Tuning a nanobody against UPF0250 protein SO_1163

A lysine stands out from one strand of the target, UPF0250 protein SO_1163 from Gammaproteobacteria, and the starting nanobody gathers its CDR3 loop around it. Nothing here is measured: every structure is predicted, and every effect on binding is a computational judgement of the modelled interface.

Target sequence: MLNTKFDELMEFPCAFPFKVVGDAHETLTDRVVAVVQKHAPGDYSPTVKASSKGSYYSVTIRVTVTSKDHIETLYTELANIEGVRRVL

Starting nanobody: EVQLVESGGGLVQTGGSLRLSCTASGSISSLYFIGWYRQVPGTQYELVAGIYSNGLKKYEDSVKGRFTISRDNAKNTLYLQMNSLKPEDTGMYYCAGEYLDEVEPSWGQGTQVTVSS

Folding the sequences together gives this model.
Amino acid sequence: MLNTKFDELMEFPCAFPFKVVGDAHETLTDRVVAVVQKHAPGDYSPTVKASSKGSYYSVTIRVTVTSKDHIETLYTELANIEGVRRVL
Amino acid sequence: EVQLVESGGGLVQTGGSLRLSCTASGSISSLYFIGWYRQVPGTQYELVAGIYSNGLKKYEDSVKGRFTISRDNAKNTLYLQMNSLKPEDTGMYYCAGEYLDEVEPSWGQGTQVTVSS
């Protein structure tokens, strides 16, 4: 399994819009926020969109990240949420 | 929804170079994320390289330093410059992109890259 890495020239802190796509479930957004709160405490107003067939939700949450390691931790933990299919 | 058309695949020797192109039907700079994915038959797709709307670029570890992603907003075209190709880079390469408010990406048809030893 290959890891993806960001360009080395990023400046921190920066705001990053994480996009989490997972199985449609009423708790998905709350579970996404809980992971984000653990690693970046703050006030969040995520947005949610359903797929055309209604089987998946896409949750967008803007998070201020402080390093490449911070981004990678968030990707890893968001991807570990039950029912999450992909994280961008 | 955006329509994507890839080109530039082919057969090349180990150590060689290829440049893939992906032309979009709409403004490429407004896509939240557009990138190149590859698949070896019988395997899952893997992201090779991508670019976010804000210009931030992302590379798979095994291609960083060898592959360069870029876009030409005036031509609505995404490029992947692939240098120092290895046999393990062989696969079908797809351009895929999505708007932030889309749940599913739009995919191109794919272009075959074959690297011979």

Numbering runs sequentially along each chain rather than following an antibody scheme. Mutations are always in the binder, and the residues they touch are the target's. Each variant is built on the current lead and compared with it.

1. Would p.Tyr52Asn with p.Asp101Thr compromise the binder's hold? Tyr52 in CDR2 packs on target Phe6, Phe16 and Leu88 and hydrogen-bonds to Tyr75. The backbone of Asp101 in CDR3 bonds to target Lys49. Result: Yes, the predicted hold weakens, and the starting design remains the lead. No reliable pose emerges. The ring may be an anchor in this particular design, but the two mutations cannot be separated.

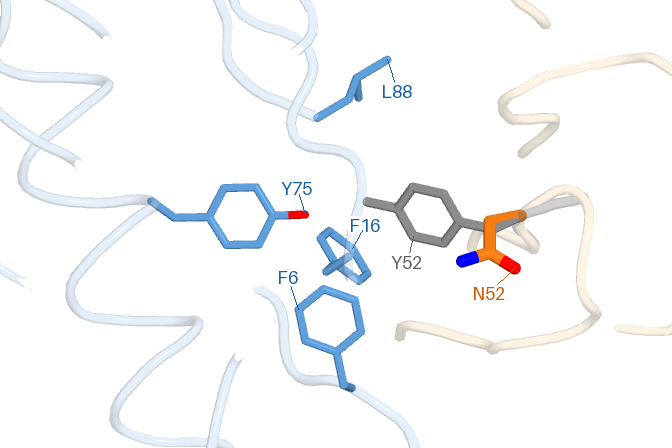
p.Tyr52Asn, overlaid on the earlier pose near target Phe6, Phe16, Tyr75 and Leu88, with the old side chain gray, the new one orange and target residues blue. Each close-up shows one of several predicted models, with close polar atoms joined by dashes; only those that persist from model to model count as bonds in the text.

2. Would the p.Tyr32His, p.Leu56Tyr variant hurt the grip? Tyr32 in CDR1 packs on target Pro17, Lys19 and Leu88 and bonds to the Pro17 backbone. Leu56 in CDR2 rests on target Phe6, Met10 and Phe16. Result: No, predicted binding improves, and both mutations are kept. The pose shifts, and CDR2 gives up contacts with target Phe6 and Asp7. His32 keeps the packing and bonds to the Leu88 backbone. Tyr56 covers target Met10, Phe16, Lys68 and Ile71 and hydrogen-bonds to Glu72. A large ring with a polar tip plausibly suits this greasy patch with a charged rim, though His32 may contribute too.

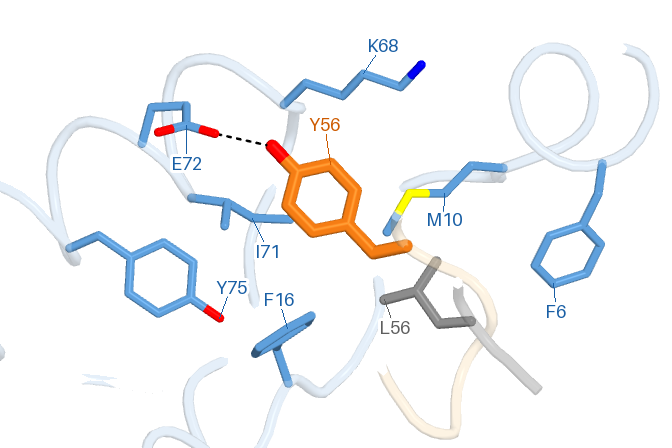
p.Leu56Tyr among target Met10, Phe16, Lys68, Ile71 and Glu72.

3. Could you say whether p.Phe33Val with p.Lys58Phe is likely to hurt the interaction? Phe33 in CDR1 packs on target Leu88, while Lys58 in CDR2 only grazes Glu72 and Tyr75. Result: Yes, it likely hurts a great deal, and the lead stands. The binder cannot be placed with confidence. Valine may be too short to cover Leu88, or a rigid ring may fit poorly where the flexible lysine sat.

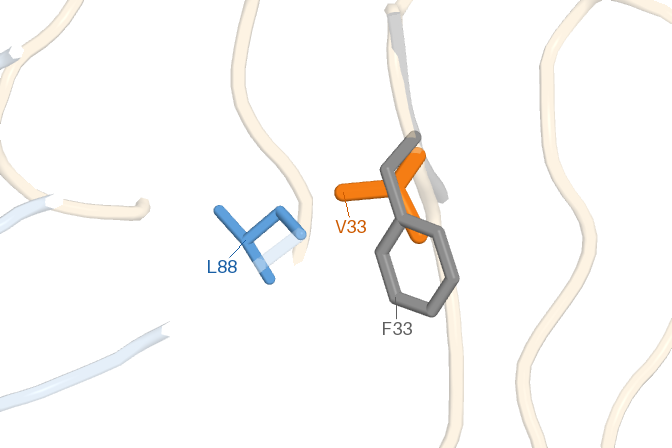
p.Phe33Val beside target Leu88.

4. Would p.Asn54Ser, p.Tyr59Phe and p.Asp101Thr loosen the hold? In CDR2, Asn54 packs on target Phe16 and Tyr59 has no lasting partner. Asp101 bonds through its backbone to target Lys49. Result: Yes, the hold probably loosens, so none is kept. Thr101 retains the backbone bond, Phe59 stays unengaged, and binder Tyr56 gains target Tyr75. Ser54 only brushes Met10 and Phe16, suggesting that a small polar side chain covers them poorly.

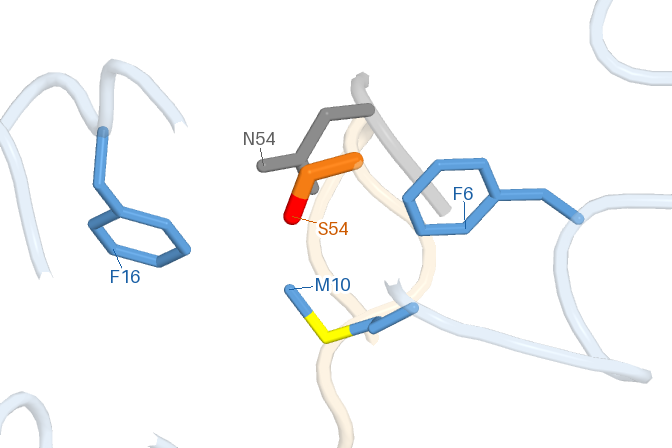
p.Asn54Ser near target Phe6, Met10 and Phe16.

5. Would the p.Tyr52Arg, p.Tyr99Ser, p.Pro105Leu variant hurt the grip? Tyr52 now packs on target Phe16, Tyr75 and Leu88 and bonds to Tyr75. In CDR3, the Tyr99 backbone bonds to target Lys19, and Pro105 skims Arg86. Result: Yes, it is expected to weaken binding, and the lead is unchanged. Arg52 and Ser99 keep the old contacts, and Leu105 packs on Arg86. Elsewhere, packing on target Lys19 passes from His32 to Glu98 and Leu100, and Leu100 leaves Thr60. These exchanges do not clearly explain the loss, though burying arginine's charge among hydrophobic groups could be costly.

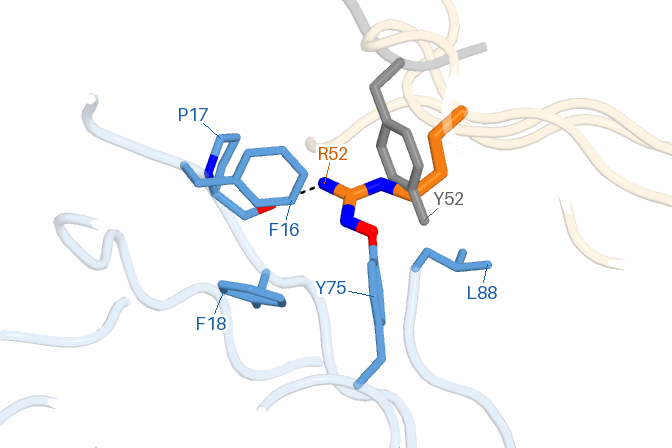
p.Tyr52Arg among target Phe16, Tyr75 and Leu88.

6. Is p.Glu98Gln with p.Val103Asp likely to hurt the interaction? In CDR3, Glu98 forms salt bridges with target Lys19 and Arg86 and packs on Leu88. Val103 packs on target Lys49, Ser51 and Ser58, its backbone bonding to Arg86. Result: Yes, it likely does, and both are dropped. The pose shifts, and neutral Gln98 keeps only the Leu88 contact. Asp103 pairs with target Lys49 and bonds to the Ser52 backbone, while binder Lys57 pairs with Glu8. These gains apparently cannot replace the original salt bridges and the valine's packing.

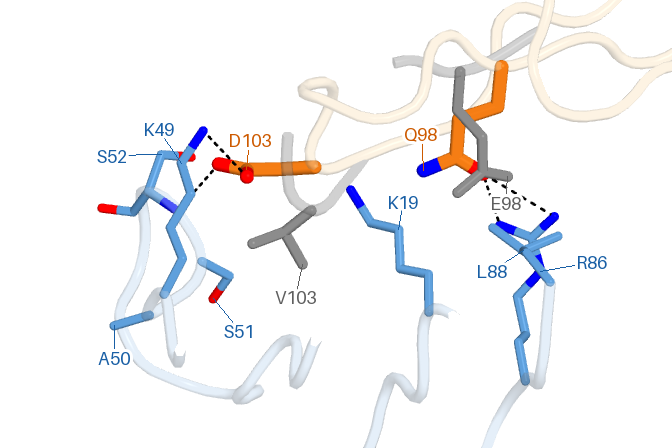
p.Glu98Gln and p.Val103Asp with target Lys19, Lys49, Ser52, Arg86 and Leu88.

7. Would p.Tyr52Asn, p.Tyr59Phe and p.Asp101Thr compromise the hold? Tyr52 lies against target Phe16, Tyr75 and Leu88, bonding to Tyr75. Tyr59 is unengaged, and the Asp101 backbone bonds to target Lys49. Result: Unlikely; the hold probably tightens, and all three are carried forward. The new side chains hardly touch the target. However, binder Tyr56 and Lys58 now pack on target Tyr75, and Lys58 bonds to the Val87 backbone. The smaller Asn52 may make room for them. Two of these mutations fared worse in variant 1, so their effect seems to depend on the surrounding residues.

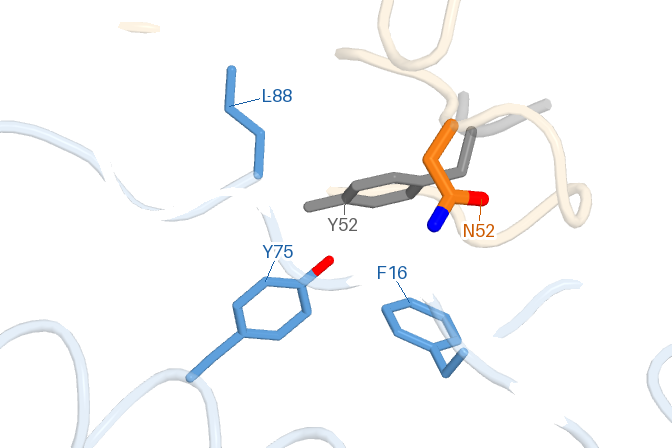
p.Tyr52Asn near target Phe16, Tyr75 and Leu88.

8. Would the p.Gly55Val, p.Tyr56Phe, p.Phe59Val variant hurt the grip? In CDR2, Gly55 grazes target Asp7, Tyr56 packs on Phe6, Phe16, Ile71 and Tyr75, and Phe59 brushes Leu2 and Asn3. Result: Yes, predicted binding falls sharply, and the lead stays. Val55 reaches target Met10, but Phe56 retains only Phe16 and Tyr75, and Val59 has no steady partner. Binder Lys58, Leu100 and Glu102 lose contacts too. Glycine allows backbone angles that valine resists, so the loop may be distorted.

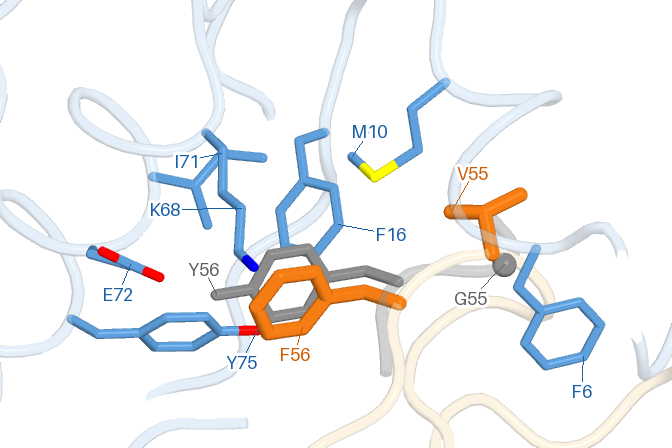
p.Gly55Val and p.Tyr56Phe with target Phe6, Met10, Phe16, Ile71 and Tyr75.

9. Can you tell whether p.His32Ile with p.Tyr99Ala is likely to hurt the interaction? His32 packs on target Pro17, Lys19 and Leu88 and bonds to the backbones of Pro17 and Leu88. Tyr99 bonds through its backbone to target Lys19. Result: Yes, it likely hurts badly, and neither is kept. The pose shifts, Ile32 touches only Lys19, and binder Leu100 and Glu102 lose contacts. Ala99 preserves its backbone bond. Isoleucine's side chain cannot hydrogen-bond, which is a plausible cause, although Tyr99 may also support CDR3.

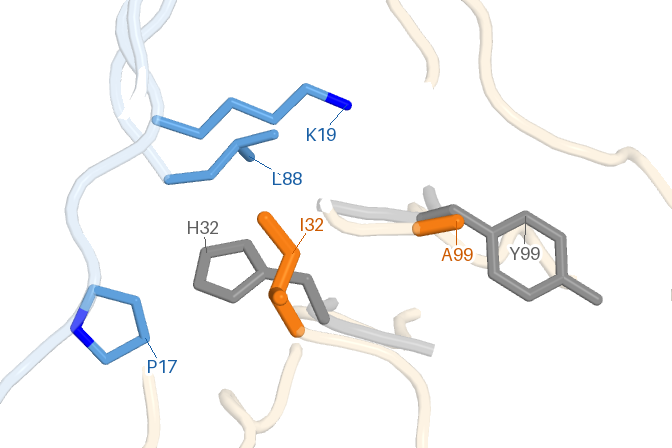
p.His32Ile and p.Tyr99Ala beside target Pro17, Lys19 and Leu88.

10. Would p.Gly55Ala, p.Leu100Ile and p.Glu102Phe compromise the hold? Gly55 skims target Asp7. In CDR3, Leu100 packs on target Pro17 and Thr60, with a backbone bond to Thr60. Glu102 forms a salt bridge with target Lys49 and a backbone bond to Lys19. Result: Yes, probably severely, so the lead stands. The model finds no convincing pose. Phenylalanine removes a charge suited to the nearby lysines, and the other two mutations may strain their loops.

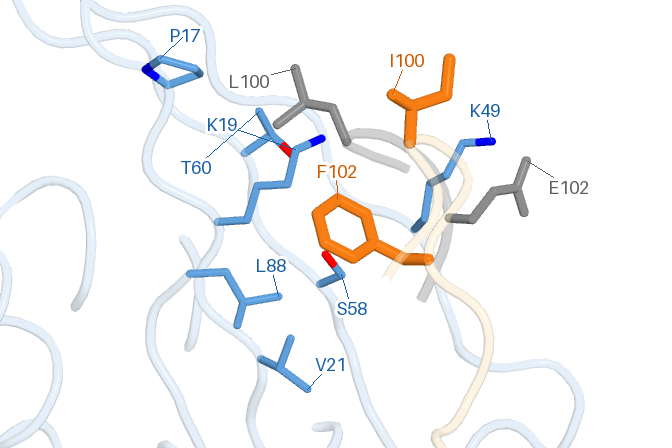
p.Leu100Ile and p.Glu102Phe near target Pro17, Lys19, Lys49 and Thr60.

11. Would the p.Asn54Asp, p.Leu100Pro variant hurt the grip? Asn54 rests on target Phe16, while Leu100 packs on Pro17 and Thr60 and bonds to Thr60 through its backbone. Result: Yes, modelled binding is much weaker, and both are discarded. Asp54 packs on target Phe16 and Pro17, Pro100 scarcely reaches Lys19 and Thr60, and binder Glu102 loses its salt bridge. Proline lacks a backbone NH and may reshape CDR3, while aspartate puts a charge against a hydrophobic surface.

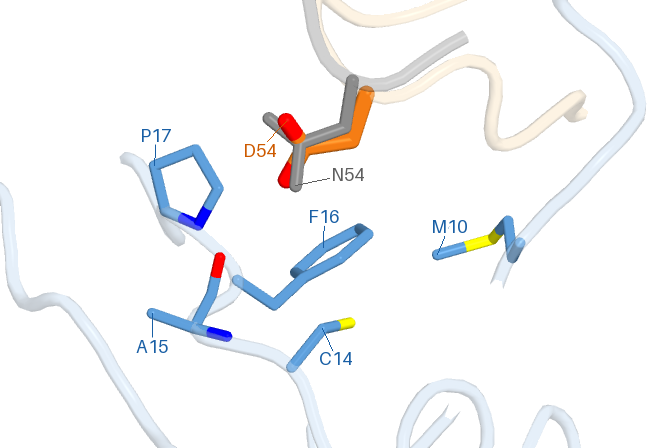
p.Asn54Asp near target Met10, Phe16 and Pro17.

12. Is p.Asn54Leu with p.Pro105Ala likely to hurt the interaction? Asn54 packs on target Phe16, and Pro105 now packs on Arg86. Result: No, it is predicted to help, and this variant becomes the current lead. Leu54 spreads over target Met10, Phe16 and Pro17, while Ala105 makes no lasting contact. Matching a nonpolar side chain to a nonpolar patch is the likelier explanation, though a more flexible CDR3 could contribute.

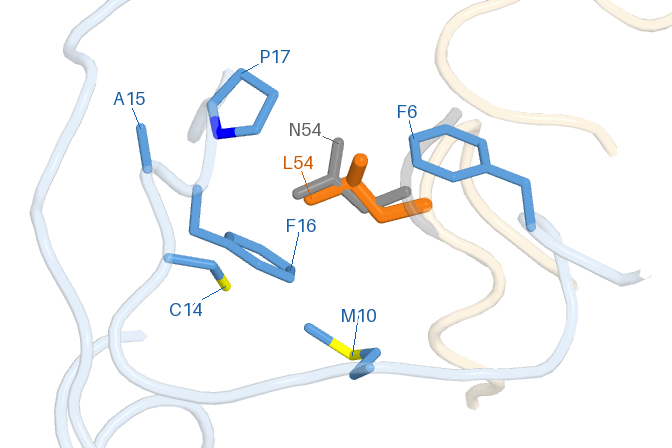
p.Asn54Leu with target Met10, Phe16 and Pro17.

13. Would p.Ser53Gly, p.Tyr56Arg and p.Glu98Arg compromise the hold? Ser53 in CDR2 grazes target Phe6. Tyr56 packs on target Met10, Phe16, Ile71 and Tyr75 and bonds to Glu72. Glu98 pairs with target Lys19 and Arg86 and packs on Arg86 and Leu88. Result: Yes, the predicted hold is far weaker, and the lead stays. No dependable pose is found. Arg98 would face like charges, and Arg56 would bring a charge into the hydrophobic patch; either could be responsible.

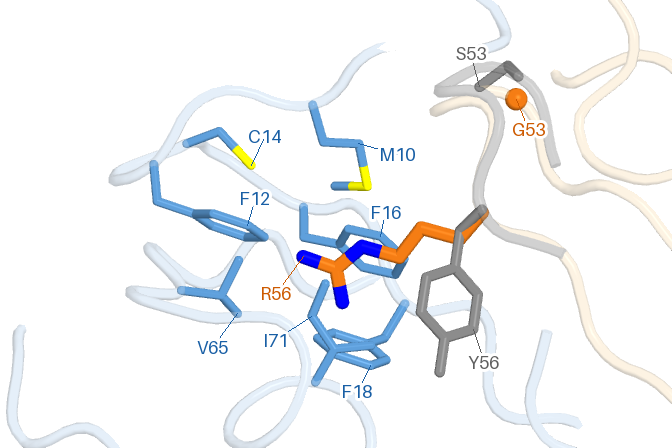
p.Ser53Gly and p.Tyr56Arg, overlaid on the earlier pose near target Met10, Phe16 and Ile71.

14. Would the p.Tyr56Asn, p.Val103Ile variant hurt the grip? Tyr56 spans the patch from target Met10 and Phe16 to Glu72 and Tyr75. Val103 packs on target Ala50, Ser51 and Ser58, with a backbone bond to Arg86. Result: Yes, expected binding drops steeply, and neither is kept. The binder's placement becomes uncertain. Asparagine is probably too small and polar to replace the ring, and isoleucine may crowd the valine's niche.

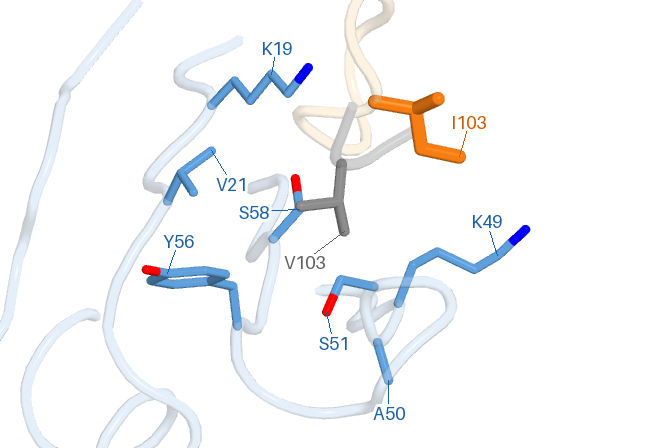
p.Val103Ile, overlaid on the earlier pose near target Ala50, Ser51 and Ser58.

15. Could you say whether p.Glu102Leu with p.Glu104Ile is likely to hurt the interaction? The Glu102 backbone bonds to target Lys19. Glu104, also in CDR3, packs on target Ser51 and bonds to both the side chain and backbone of Ser52. Result: Yes, it likely hurts greatly, and the lead is unchanged. No trustworthy pose results. Greasy side chains probably suit this polar, lysine-flanked surface poorly.

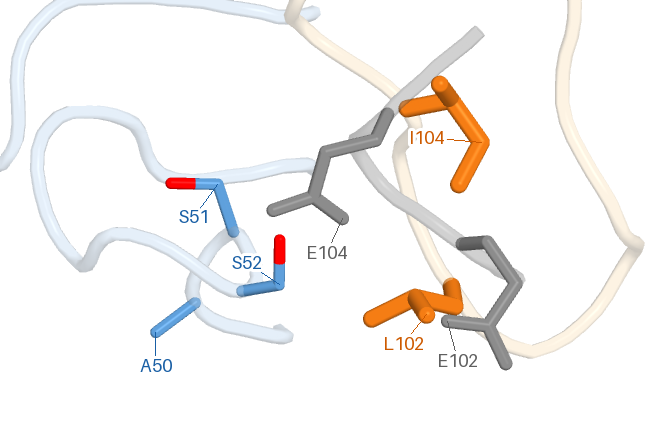
p.Glu102Leu and p.Glu104Ile near target Ala50, Ser51 and Ser52.

16. Would p.Phe33Leu, p.Ser53Asp and p.Lys58Met compromise the hold? Phe33 packs on target Leu88, and Ser53 brushes Phe6. Lys58 lies on target Tyr75 and bonds to the Val87 backbone. Result: Yes, probably by a wide margin, so all are dropped. The model cannot settle on a pose. Methionine lacks lysine's hydrogen-bonding amine, but as in variant 3, positions 33 and 58 change together and the cause stays unresolved.

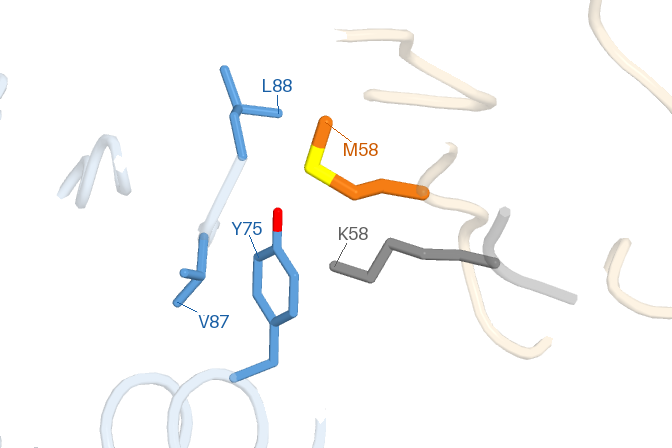
p.Lys58Met beside target Tyr75, Val87 and Leu88.

17. Would the p.Glu102Trp, p.Val103Gln variant hurt the grip? Glu102 bonds through its backbone to target Lys19, and Val103 nestles against Ala50, Ser51 and Ser58. Result: Yes, predicted binding is much poorer, and the lead stands. The complex cannot be modelled with confidence. Both replacements are larger and may not fit against the target's strands, and another negative charge is lost.

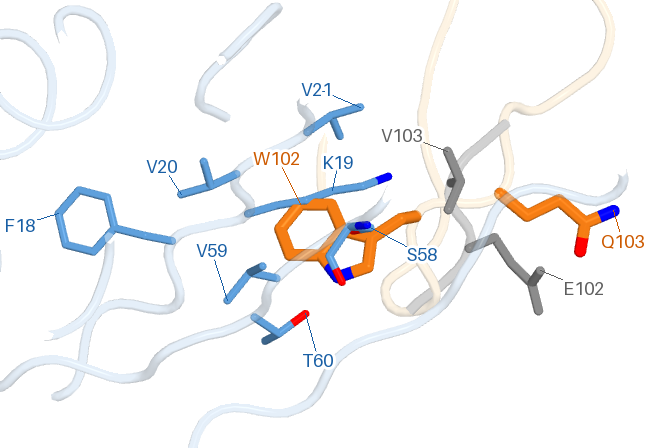
p.Glu102Trp and p.Val103Gln, overlaid on the earlier pose near target Lys19, Val21, Ser58 and Thr60.

18. Is p.Asn52Tyr with p.Leu54Asn likely to hurt the interaction? Asn52 only grazes target Phe16 and Tyr75, while Leu54 packs on Met10, Phe16 and Pro17. Result: Yes, it likely does, and both reversions are dropped. Tyr52 regains target Phe16, Leu88 and its bond to Tyr75, but Asn54 loses nearly all the leucine's packing. Binder Tyr56 and Lys58 leave Tyr75, and Lys58 loses its bond to Val87. This fits the idea that a large residue at 52 competes with its neighbours.

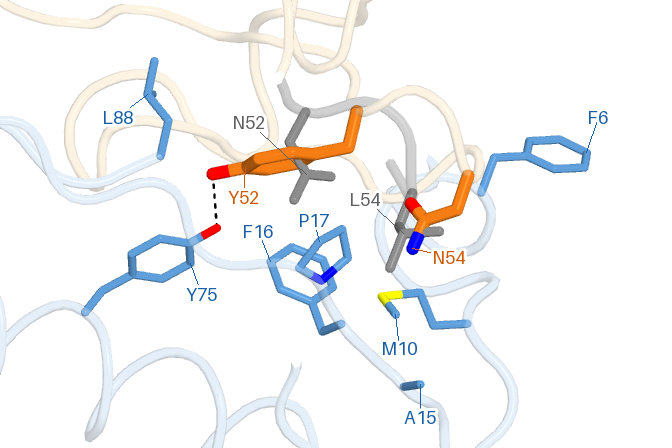
p.Asn52Tyr and p.Leu54Asn among target Met10, Phe16, Pro17, Tyr75 and Leu88.

The best design is variant 12, carrying p.Tyr32His, p.Tyr52Asn, p.Asn54Leu, p.Leu56Tyr, p.Tyr59Phe, p.Asp101Thr and p.Pro105Ala. Its modelled interface is confident, and it is predicted to bind far better than the start.

Final sequence: EVQLVESGGGLVQTGGSLRLSCTASGSISSLHFIGWYRQVPGTQYELVAGINSLGYKKFEDSVKGRFTISRDNAKNTLYLQMNSLKPEDTGMYYCAGEYLTEVEASWGQGTQVTVSS

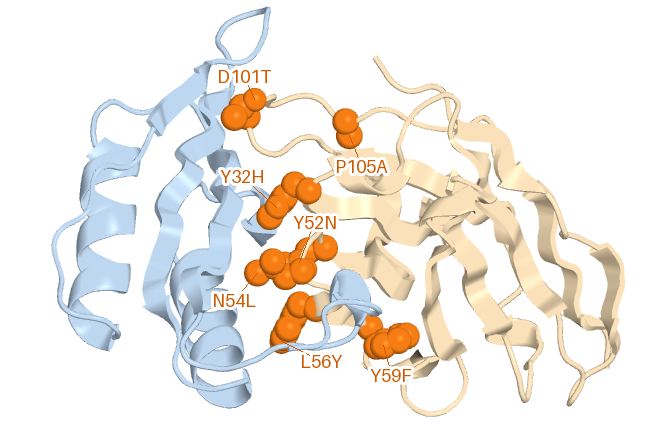
The final complex, with the target pale blue, the binder pale orange and side chains that differ from the start as orange spheres.

What does this target want? Because mutations came in groups, each preference is an inference. On the hydrophobic patch of target Met10, Phe16, Pro17, Ile71 and Tyr75, the predictions favor leucine at binder position 54 and tyrosine at 56, whose hydroxyl reaches target Glu72. Alongside these they favor a small residue at 52, leaving Lys58 room to reach target Tyr75 and Val87. Around target Leu88 they favor a hydrogen-bonding ring at 32 and phenylalanine at 33.

In CDR3, the predictions favor an acid at 98 facing target Lys19 and Arg86, glutamates at 102 and 104, leucine at 100 and a compact valine at 103, with the loop's backbone bonds intact. They disfavor charged or small polar side chains at 54 and 56, replacing Gly55, proline at 100, and trading the CDR3 acids for greasy or positive residues.